# Side-chain swaps in a minibinder against UPF0102 protein AKN88_09370

Target, from Thiopseudomonas alkaliphila: MQPPNTRQLGQHYEVLAAQYLQRAGLALLQTNWSCRYGEIDLICGQDNLLIFVEVRFRRHHQWGGALESITALKQQKLTRSAQAFLQQHPHYQHLACRFDAVFISKMPDNSLDFNWIENAFGV

Starting binder, 66 residues: MIKLLAMVYYDEDNSIYAGVFDEDGVIADGVIYYDEDEDEWMIALFDPDDPNKAKLFPASYLEELQ

This is the structural model for those sequences.
């Protein structure tokens, strides 16, 4: 089995989240979509809903309540990036949009815990 | 014994998938990823009883099962 090259390493945590969301029934549309305003980790679809997903990986099970929030600056960059995506993909412009987050924590028992937050922030 | 007969790979979305297969079909769902802390390729197998959990194994573990 050949390991991915260095360019593919930046996607490994997003691959975990992508499969998690697909098992939950979402369609995976894009990964690591970039524009001048920033990056969108995952873009998913569910019937008439377009979902932009931010993925966060934690090496230890550390949690800080309000610190799990997506900052206002990051929210602004994600919103601008989503607008750019829609401009480039007119087929999606009629869909309702949502911003979600998936937090992945590596647990002491050598397992991963997934925490999917729907509507992680409002527009 | 469990054998890795095939790795399902889909590169249009830059995703990498692995399955653990026997001669009759897929036994478990898995994803291979690189763990920077362990400096090692790991297999994450989703827990059939908890959709929010996956177990981790070193990728070399599959070679020992053949």
């Amino acid at each position: 089995m050949q390991p991915p090259n260095t360019r593919q390493l930046g996607q490994h945590y997003e691959v975990l989240a992508a499969q998690y969301l697909q098992r939950a029934g979402l369609a995976l549309l894009q990964t690591n979509w970039s524009c001048r305003y920033g990056e969108i980790d995952l873009i998913c679809g569910q019937d008439n809903l377009l979902i932009f997903v931010e993925v966060r990986f934690r090496r230890h099970h550390q949690w800080g309540g309000a610190l799990e929030s997506i900052t206002a600056l990051k929210q602004q960059k994600l919103t601008r990036s989503a607008q750019a995506f829609l401009q480039q993909h007119p087929h999606y412009q009629h869909l309702a949009c949502r911003f979600d987050a998936v937090f992945i924590s590596k647990m002491p028992d050598n397992s991963l815990d997934f925490n999917w937050i729907e509507n992680a922030f409002g527009v | 014994m469990i054998k890795l007969l095939a790795m399902v790979y889909y590169d249009e979305d830059n995703s990498i998938y692995a399955g653990v297969f026997d001669e009759d079909g897929v036994i478990a769902d898995g994803v291979i990823y690189y763990d920077e802390d362990e400096d090692e390729w790991m297999i994450a197998l989703f827990d059939p009883d908890d959709p929010n959990k996956a177990k981790l194994f070193p990728a070399s573990y599959l070679e020992e099962l053949q």

The site has a helical face, running from target L9 to R23, and a strand edge around target N110 to F114, with target K106 and R59 offering positive charges. Binder strands 2 to 4 lie against the helix, while strand 5 pairs with the edge. All structures and outcomes here are computed, so each effect comes from comparing predicted interfaces rather than from measurement.

Each design is built on the running best, initially the starting binder. Swaps always refer to binder residues.

## The helical face and the strand edge

Design 1 makes Y33T, D35Q, N52Y and L56I. In summary, it is a large predicted setback. In the starting binder, Y33 rests on target H12, Y13 and L16, D35 forms a salt bridge with target K106, and N52 hydrogen-bonds to target Y20 and the F114 backbone. L56 lies against target K106 and N110 to L112. The swaps remove a ring and a charge and put a β-branched residue at the strand edge, but with no reliable pose, the cause stays open.

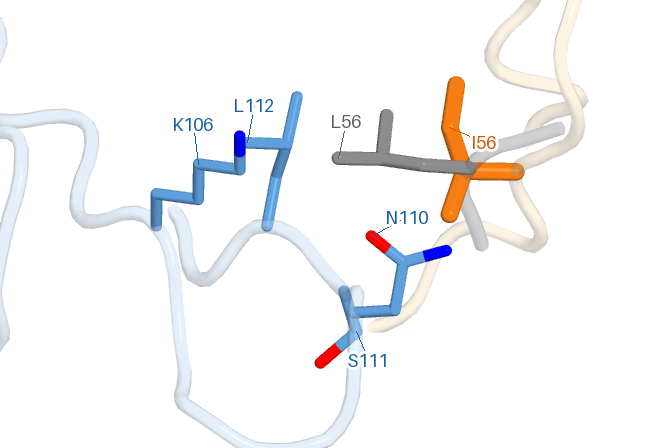
L56I, laid onto the earlier pose, is shown by target K106 and N110 to L112, with the old side chain gray, the new one orange and the target's residues blue. Throughout, dashed lines are the polar contacts of just the one model drawn; some don't hold up in repeat predictions, and the text doesn't count them.

Given V31S, F46I and K53F, design 2 is expected to bind far more weakly than the running best. Binder V31 covers target V15, L16 and Q19, F46 sits among target Q19, Y20, R23 and F114, and K53 touches target S111. The variant finds no convincing placement, plausibly because serine and isoleucine leave greasy surface uncovered.

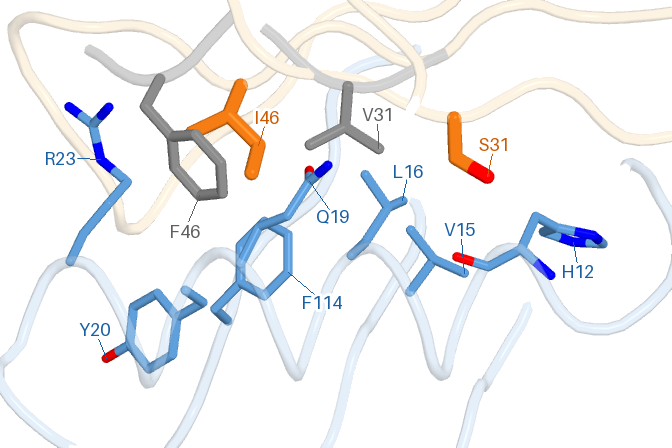
F46I and V31S are shown with target V15, L16, Q19, Y20, R23 and F114.

Design 3, with Y33R, E36M, D37W and A54V, comes out as strongly affinity-lowering in the prediction. It removes the loop acids that pair with target R59 and puts a charge where the Y33 ring meets target L16. It also enlarges A54, whose backbone bonds to target L112. No dependable pose remains to separate these effects.

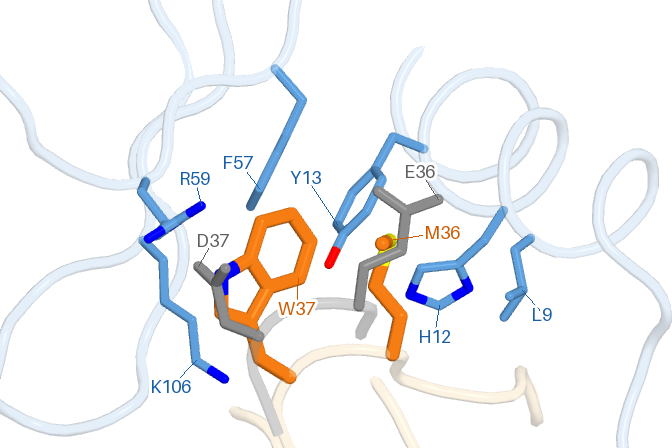
D37W and E36M are shown with target L9, H12, Y13, F57, R59 and K106.

For design 4, Y34M, A44G and F46Y add up to a large predicted setback. Binder Y34 leans on target L9, while A44 only grazes target L16 and L112. Glycine may loosen strand 4, and an added hydroxyl may fit poorly at 46, but the binding mode is too uncertain to tell.

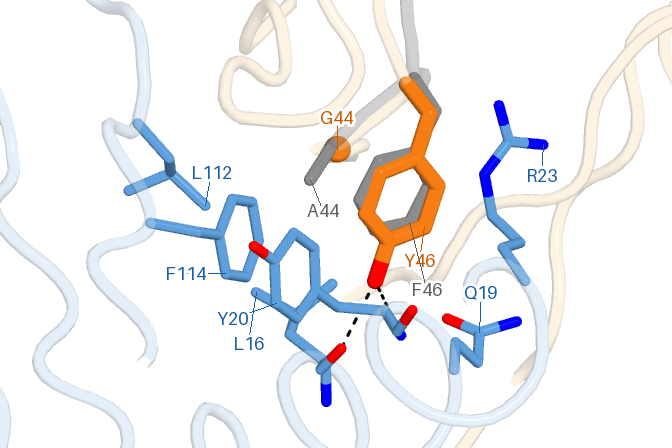
F46Y and A44G are shown with target L16, Q19, Y20, R23, L112 and F114.

With D35Y, E36P and A54W, design 5 should fall far short of the running best in predicted binding. The acids facing target K106 and R59 go, proline constrains the loop, and tryptophan adds bulk where the strands pair. Any of these could explain why the complex no longer settles.

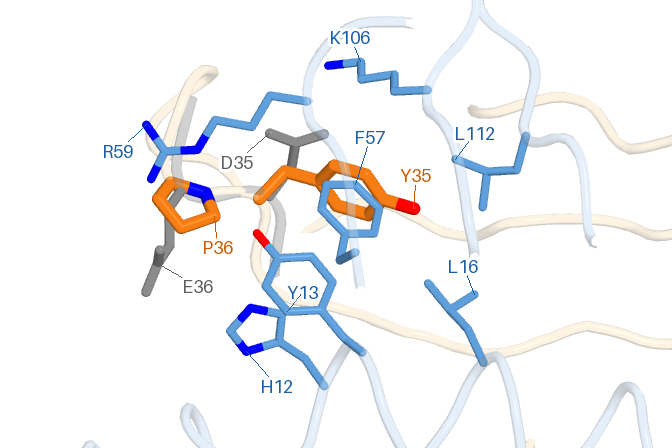
E36P and D35Y, laid onto the earlier pose, are shown with target H12, Y13, F57, R59 and K106.

Design 6 carries D13P, W41Y, N52Q and A54V, and is predicted to lower affinity sharply. Binder D13 only brushes target T31, and W41 lies against target P3 and P4. Glutamine may overreach the hydrogen bond to target Y20, and valine may crowd the strand pairing, though there is no trustworthy pose to check.

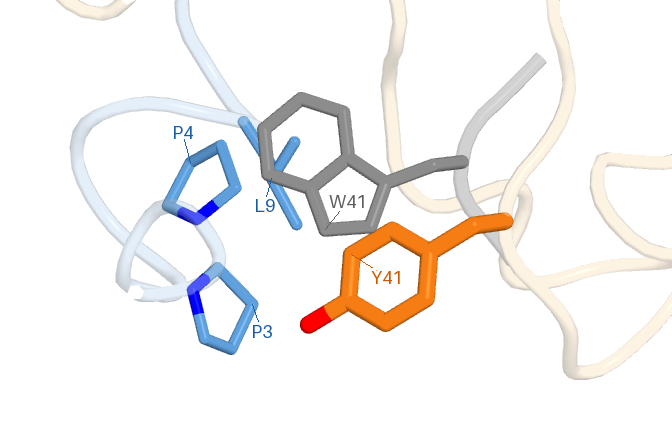
W41Y is shown with target P3, P4 and L9.

Design 7 combines E36S, F46L, D47E and N52Y, for a large computed setback. Binder D47 hardly reaches target R23, but F46 and N52 both engage target Y20 and F114. Changing them together may disrupt that corner, and the variant cannot be placed with confidence.

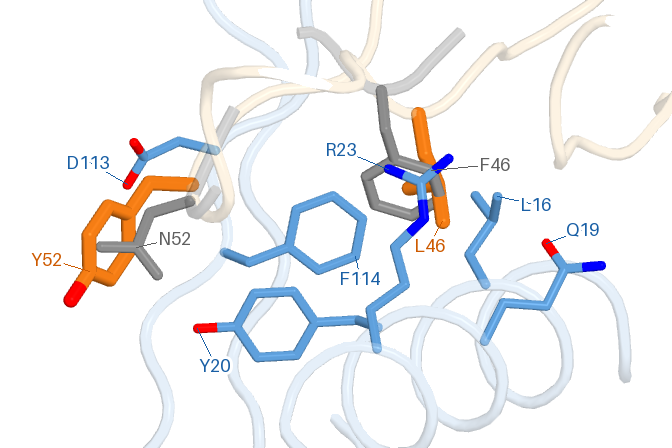
F46L and N52Y are shown with target L16, Q19, Y20, R23, D113 and F114.

Given Y33E, K53S and A54D, design 8 is expected to bind far less well than the running best. It introduces acids where the binder meets target L16 and L112. Burying charge beside leucines is costly, a possible reason that no clear pose emerges.

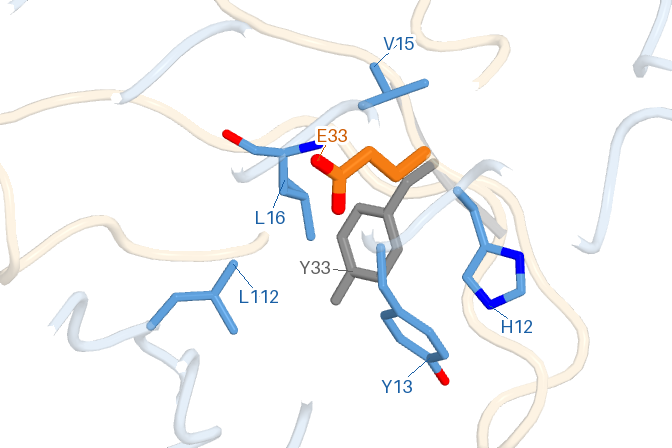
Y33E, laid onto the earlier pose, is shown with target H12, Y13, V15, L16 and L112.

## The loop after strand 3 and its neighbors

Design 9, with D11K, I16A, E36V and D50N, is predicted to enhance affinity. Binder positions 11, 16 and 50 have no lasting target contact before or after. At 36, the salt bridge to target R59 gives way to valine nestling against target L9. That hydrophobic contact may be worth more than the ion pair, although the swap is not isolated. All four swaps carry forward into the new running best.

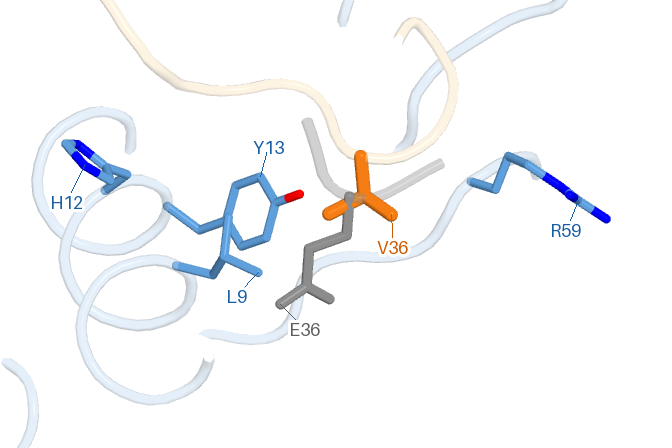
E36V is shown with target L9, H12, Y13 and R59.

Design 10 makes Y33L, E38Y, N52L and A54V, amounting to a large predicted setback. It gives up the ring on target Y13 and L16, an acid paired with target K106, and the amide that can bond to target Y20. With no credible pose, I can only infer that generic hydrophobic residues substitute poorly here.

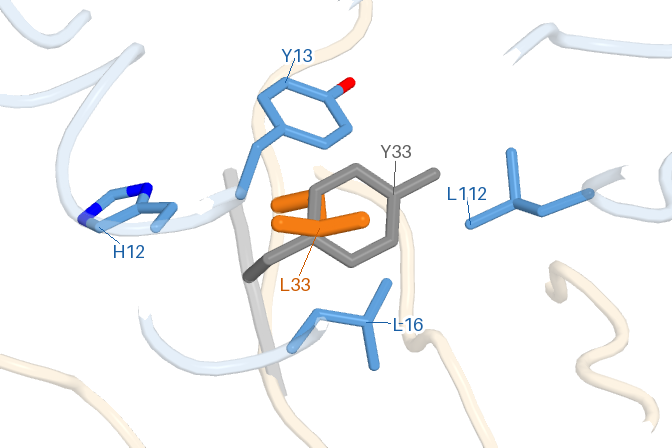
Y33L is shown with target H12, Y13, L16 and L112.

With V36I and F46M, design 11 is expected to fall short of the running best in binding. Isoleucine loses valine's contact with target L9. Methionine keeps target Y20, R23 and F114 but lets go of Q19, as does binder Y17. Binder Y33 picks up target H12, apparently without compensating. Shape seems to matter at one or both positions, since both remain hydrophobic.

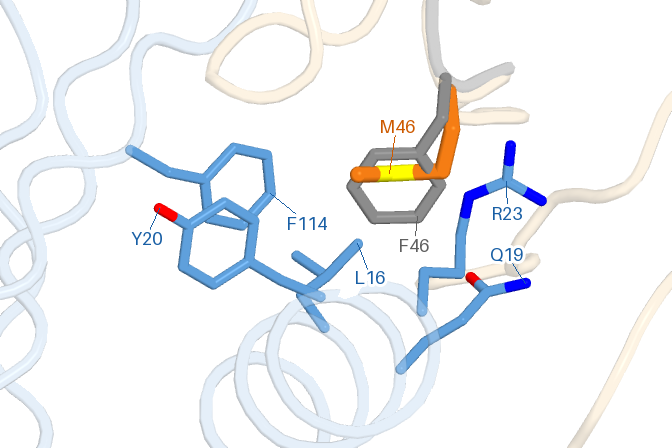
F46M is shown with target L16, Q19, Y20, R23 and F114.

Design 12, carrying S15G, V31L, E38N and L65F, is modelled as affinity-lowering. Glycine drops serine's contact with target V15, and leucine keeps target V15 and L16 but misses Q19. Neutral N38 cannot form the salt bridge to target K106, and binder Y34 slips off target L9. Position 65 stays out of contact. Lost packing and lost charge pairing may both contribute.

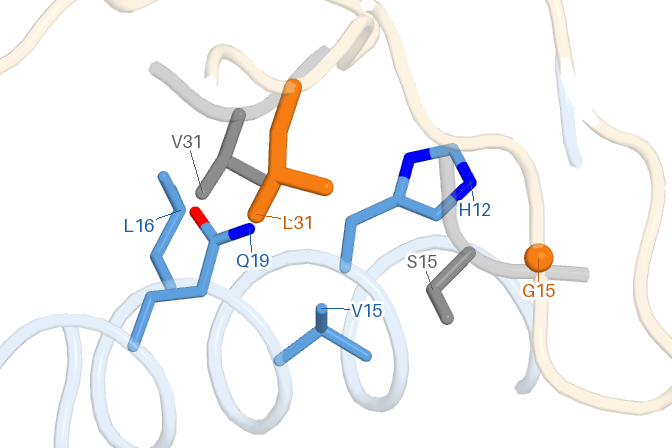
V31L and S15G are shown with target H12, V15, L16 and Q19.

For design 13, L5I, S15G and Y17V amount to a neutral change in the prediction, so the running best stays. Binder position 5 is out of contact, G15 only skims target V15, and V17 still meets target Q19. At this stage, that contact does not seem to require a ring.

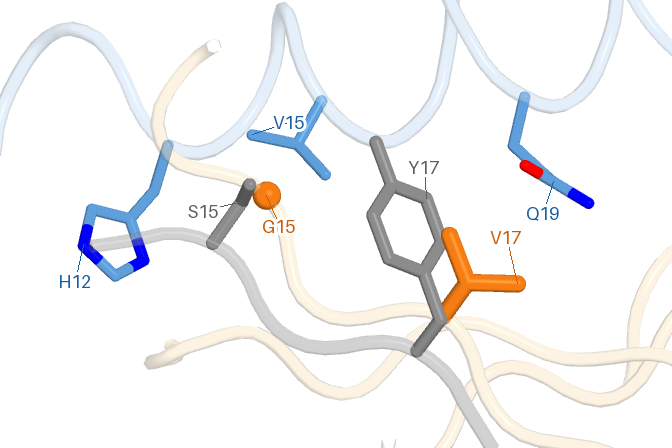
Y17V and S15G are shown with target H12, V15 and Q19.

Given Y34W, E38D, M42K and N52D, design 14 is expected to roughly equal the running best in binding, and is not kept. Three swaps preserve their roles: W34 covers target P3, P4 and L9, D38 pairs with target K106, and D52 retains the bonds to target Y20 and F114. Binder M42 only grazes target N110, whereas K42 brings a positive charge near target K106, with no evident net penalty.

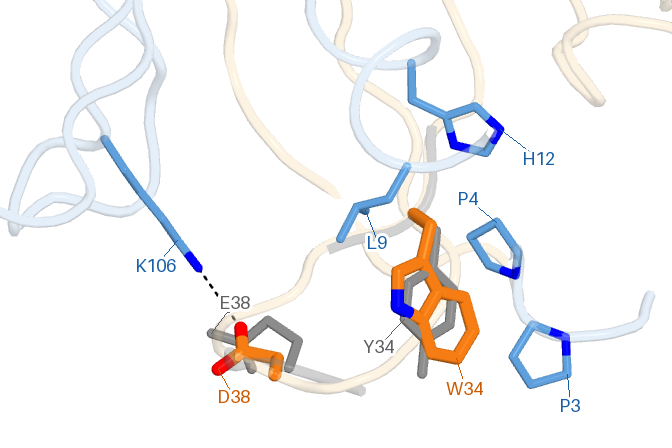
Y34W and E38D are shown with target P3, P4, L9, H12 and K106.

Design 15 has D29N, Y33E, V36I and E38L, and is predicted to lower affinity greatly. It removes acids paired with target R23 and K106, puts a charge against target L16, and enlarges the valine beside target L9. These could all hurt, but the pose is too uncertain to divide the blame.

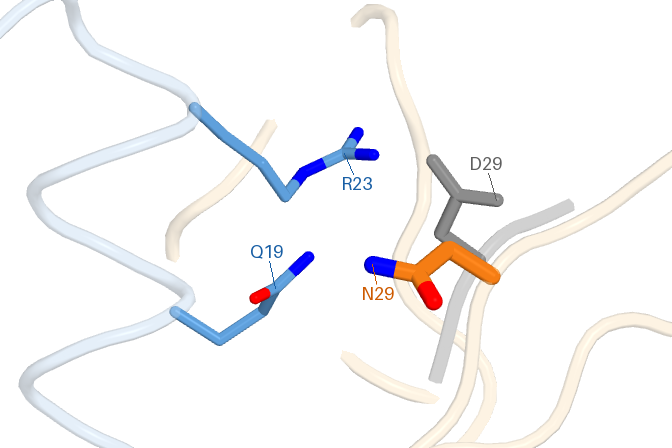
D29N, laid onto the earlier pose, is shown with target Q19 and R23.

## The rim and the helix contacts

Design 16 makes E12N, S15G and A18I, a predicted improvement, and becomes the running best. Binder positions 12 and 18 make no persistent target contact, and G15 gives up target V15, so the contacts do not explain the gain. Isoleucine may stabilize strand 2. S15G also appears in a weaker and a neutral design, so it cannot be credited alone.

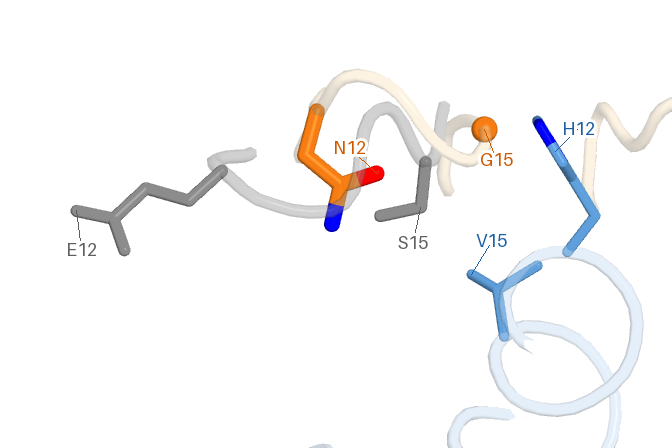
S15G and E12N are shown with target H12 and V15.

Given A59M and S60E, design 17 is expected to surpass the running best in binding, and replaces it. Neither loop position holds a contact with the target before or after, so any benefit is presumably indirect.

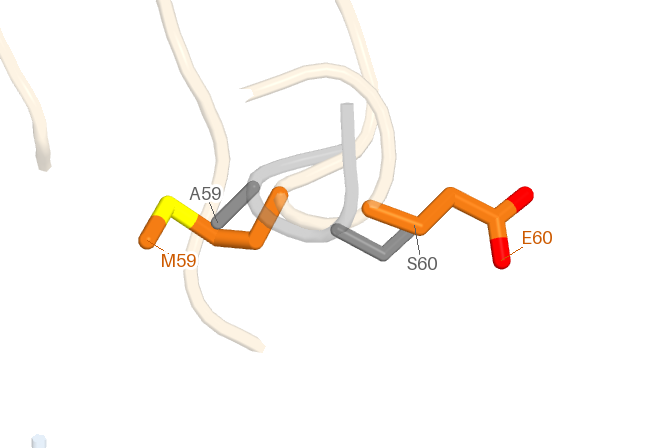
A59M and S60E are shown, with no target residue close enough to draw.

Design 18, with Y17P, D29T, W41Y and F46L, comes out as strongly affinity-lowering in the prediction. Binder Y17, by now resting on target V15 and Q19 and hydrogen-bonding to Q22, loses all of this as proline, which also suits strands poorly. T29 abandons the salt bridge to target R23. Elsewhere, binder Y33 leaves target L16 and V36 leaves target Y13.

L46 keeps phenylalanine's partners, and Y41 reaches target M1, Q2 and P4, where W41 by now has no stable contact. Binder Y33, D35 and D47 also gain contacts with target L112, K106 and R23, respectively. The loosened grip on the helix probably outweighs these gains.

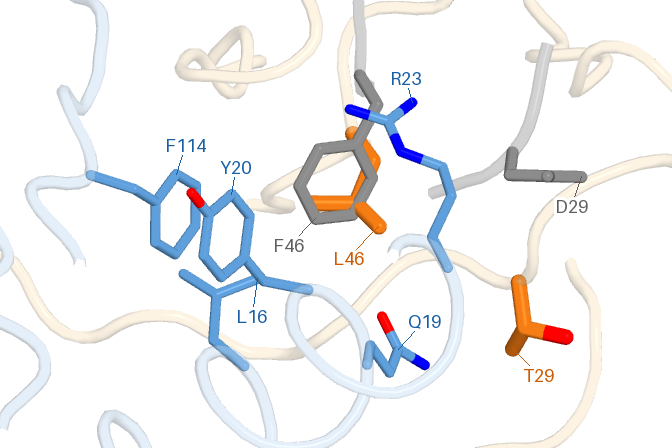
F46L and D29T are shown with target L16, Q19, Y20, R23 and F114.

## The whole interface

The overall best is design 17: MIKLLAMVYYKNDNGAYIGVFDEDGVIADGVIYYDVDEDEWMIALFDPDNPNKAKLFPMEYLEELQ

It carries D11K, E12N, S15G, I16A, A18I, E36V, D50N, A59M and S60E. Its interface is confidently modelled, and its predicted binding is far better than the starting binder's. Of the changed residues, only V36 steadily touches the target, lying against L9, H12 and Y13.

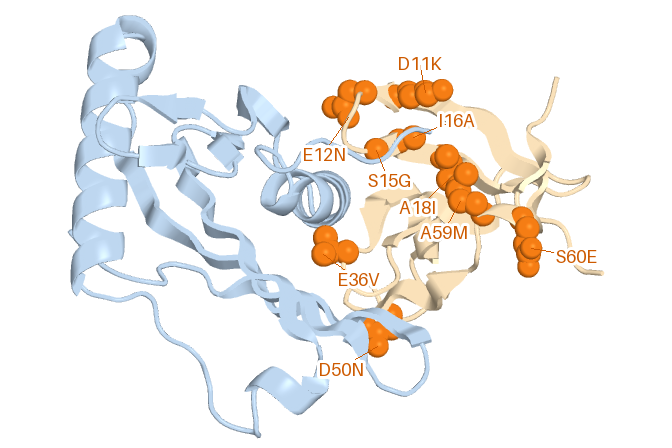
The final complex is shown with the target pale blue, the binder pale orange and side chains that differ from the start as orange spheres.

The predictions favor close hydrophobic cover of the target helix, with valines at binder 31 and 36 and aromatic rings at 33 and 46. Around this, they favor acids at binder 29 for target R23, at 35 and 38 for target K106, and at 37 for target R59. Along the strand edge, they favor a short hydrogen-bonding residue at binder 52, alanine at 54 and leucine at 56, with the backbone pairing intact. Binder 34 appears to accept tyrosine or tryptophan, and 17 tyrosine or valine.

They argue against charged or small residues at 33, bulk or charge at 54, proline in strand 2, and stripping the acids that face target R23 and K106. Because swaps always come in groups, these preferences are inferences rather than single-residue rules.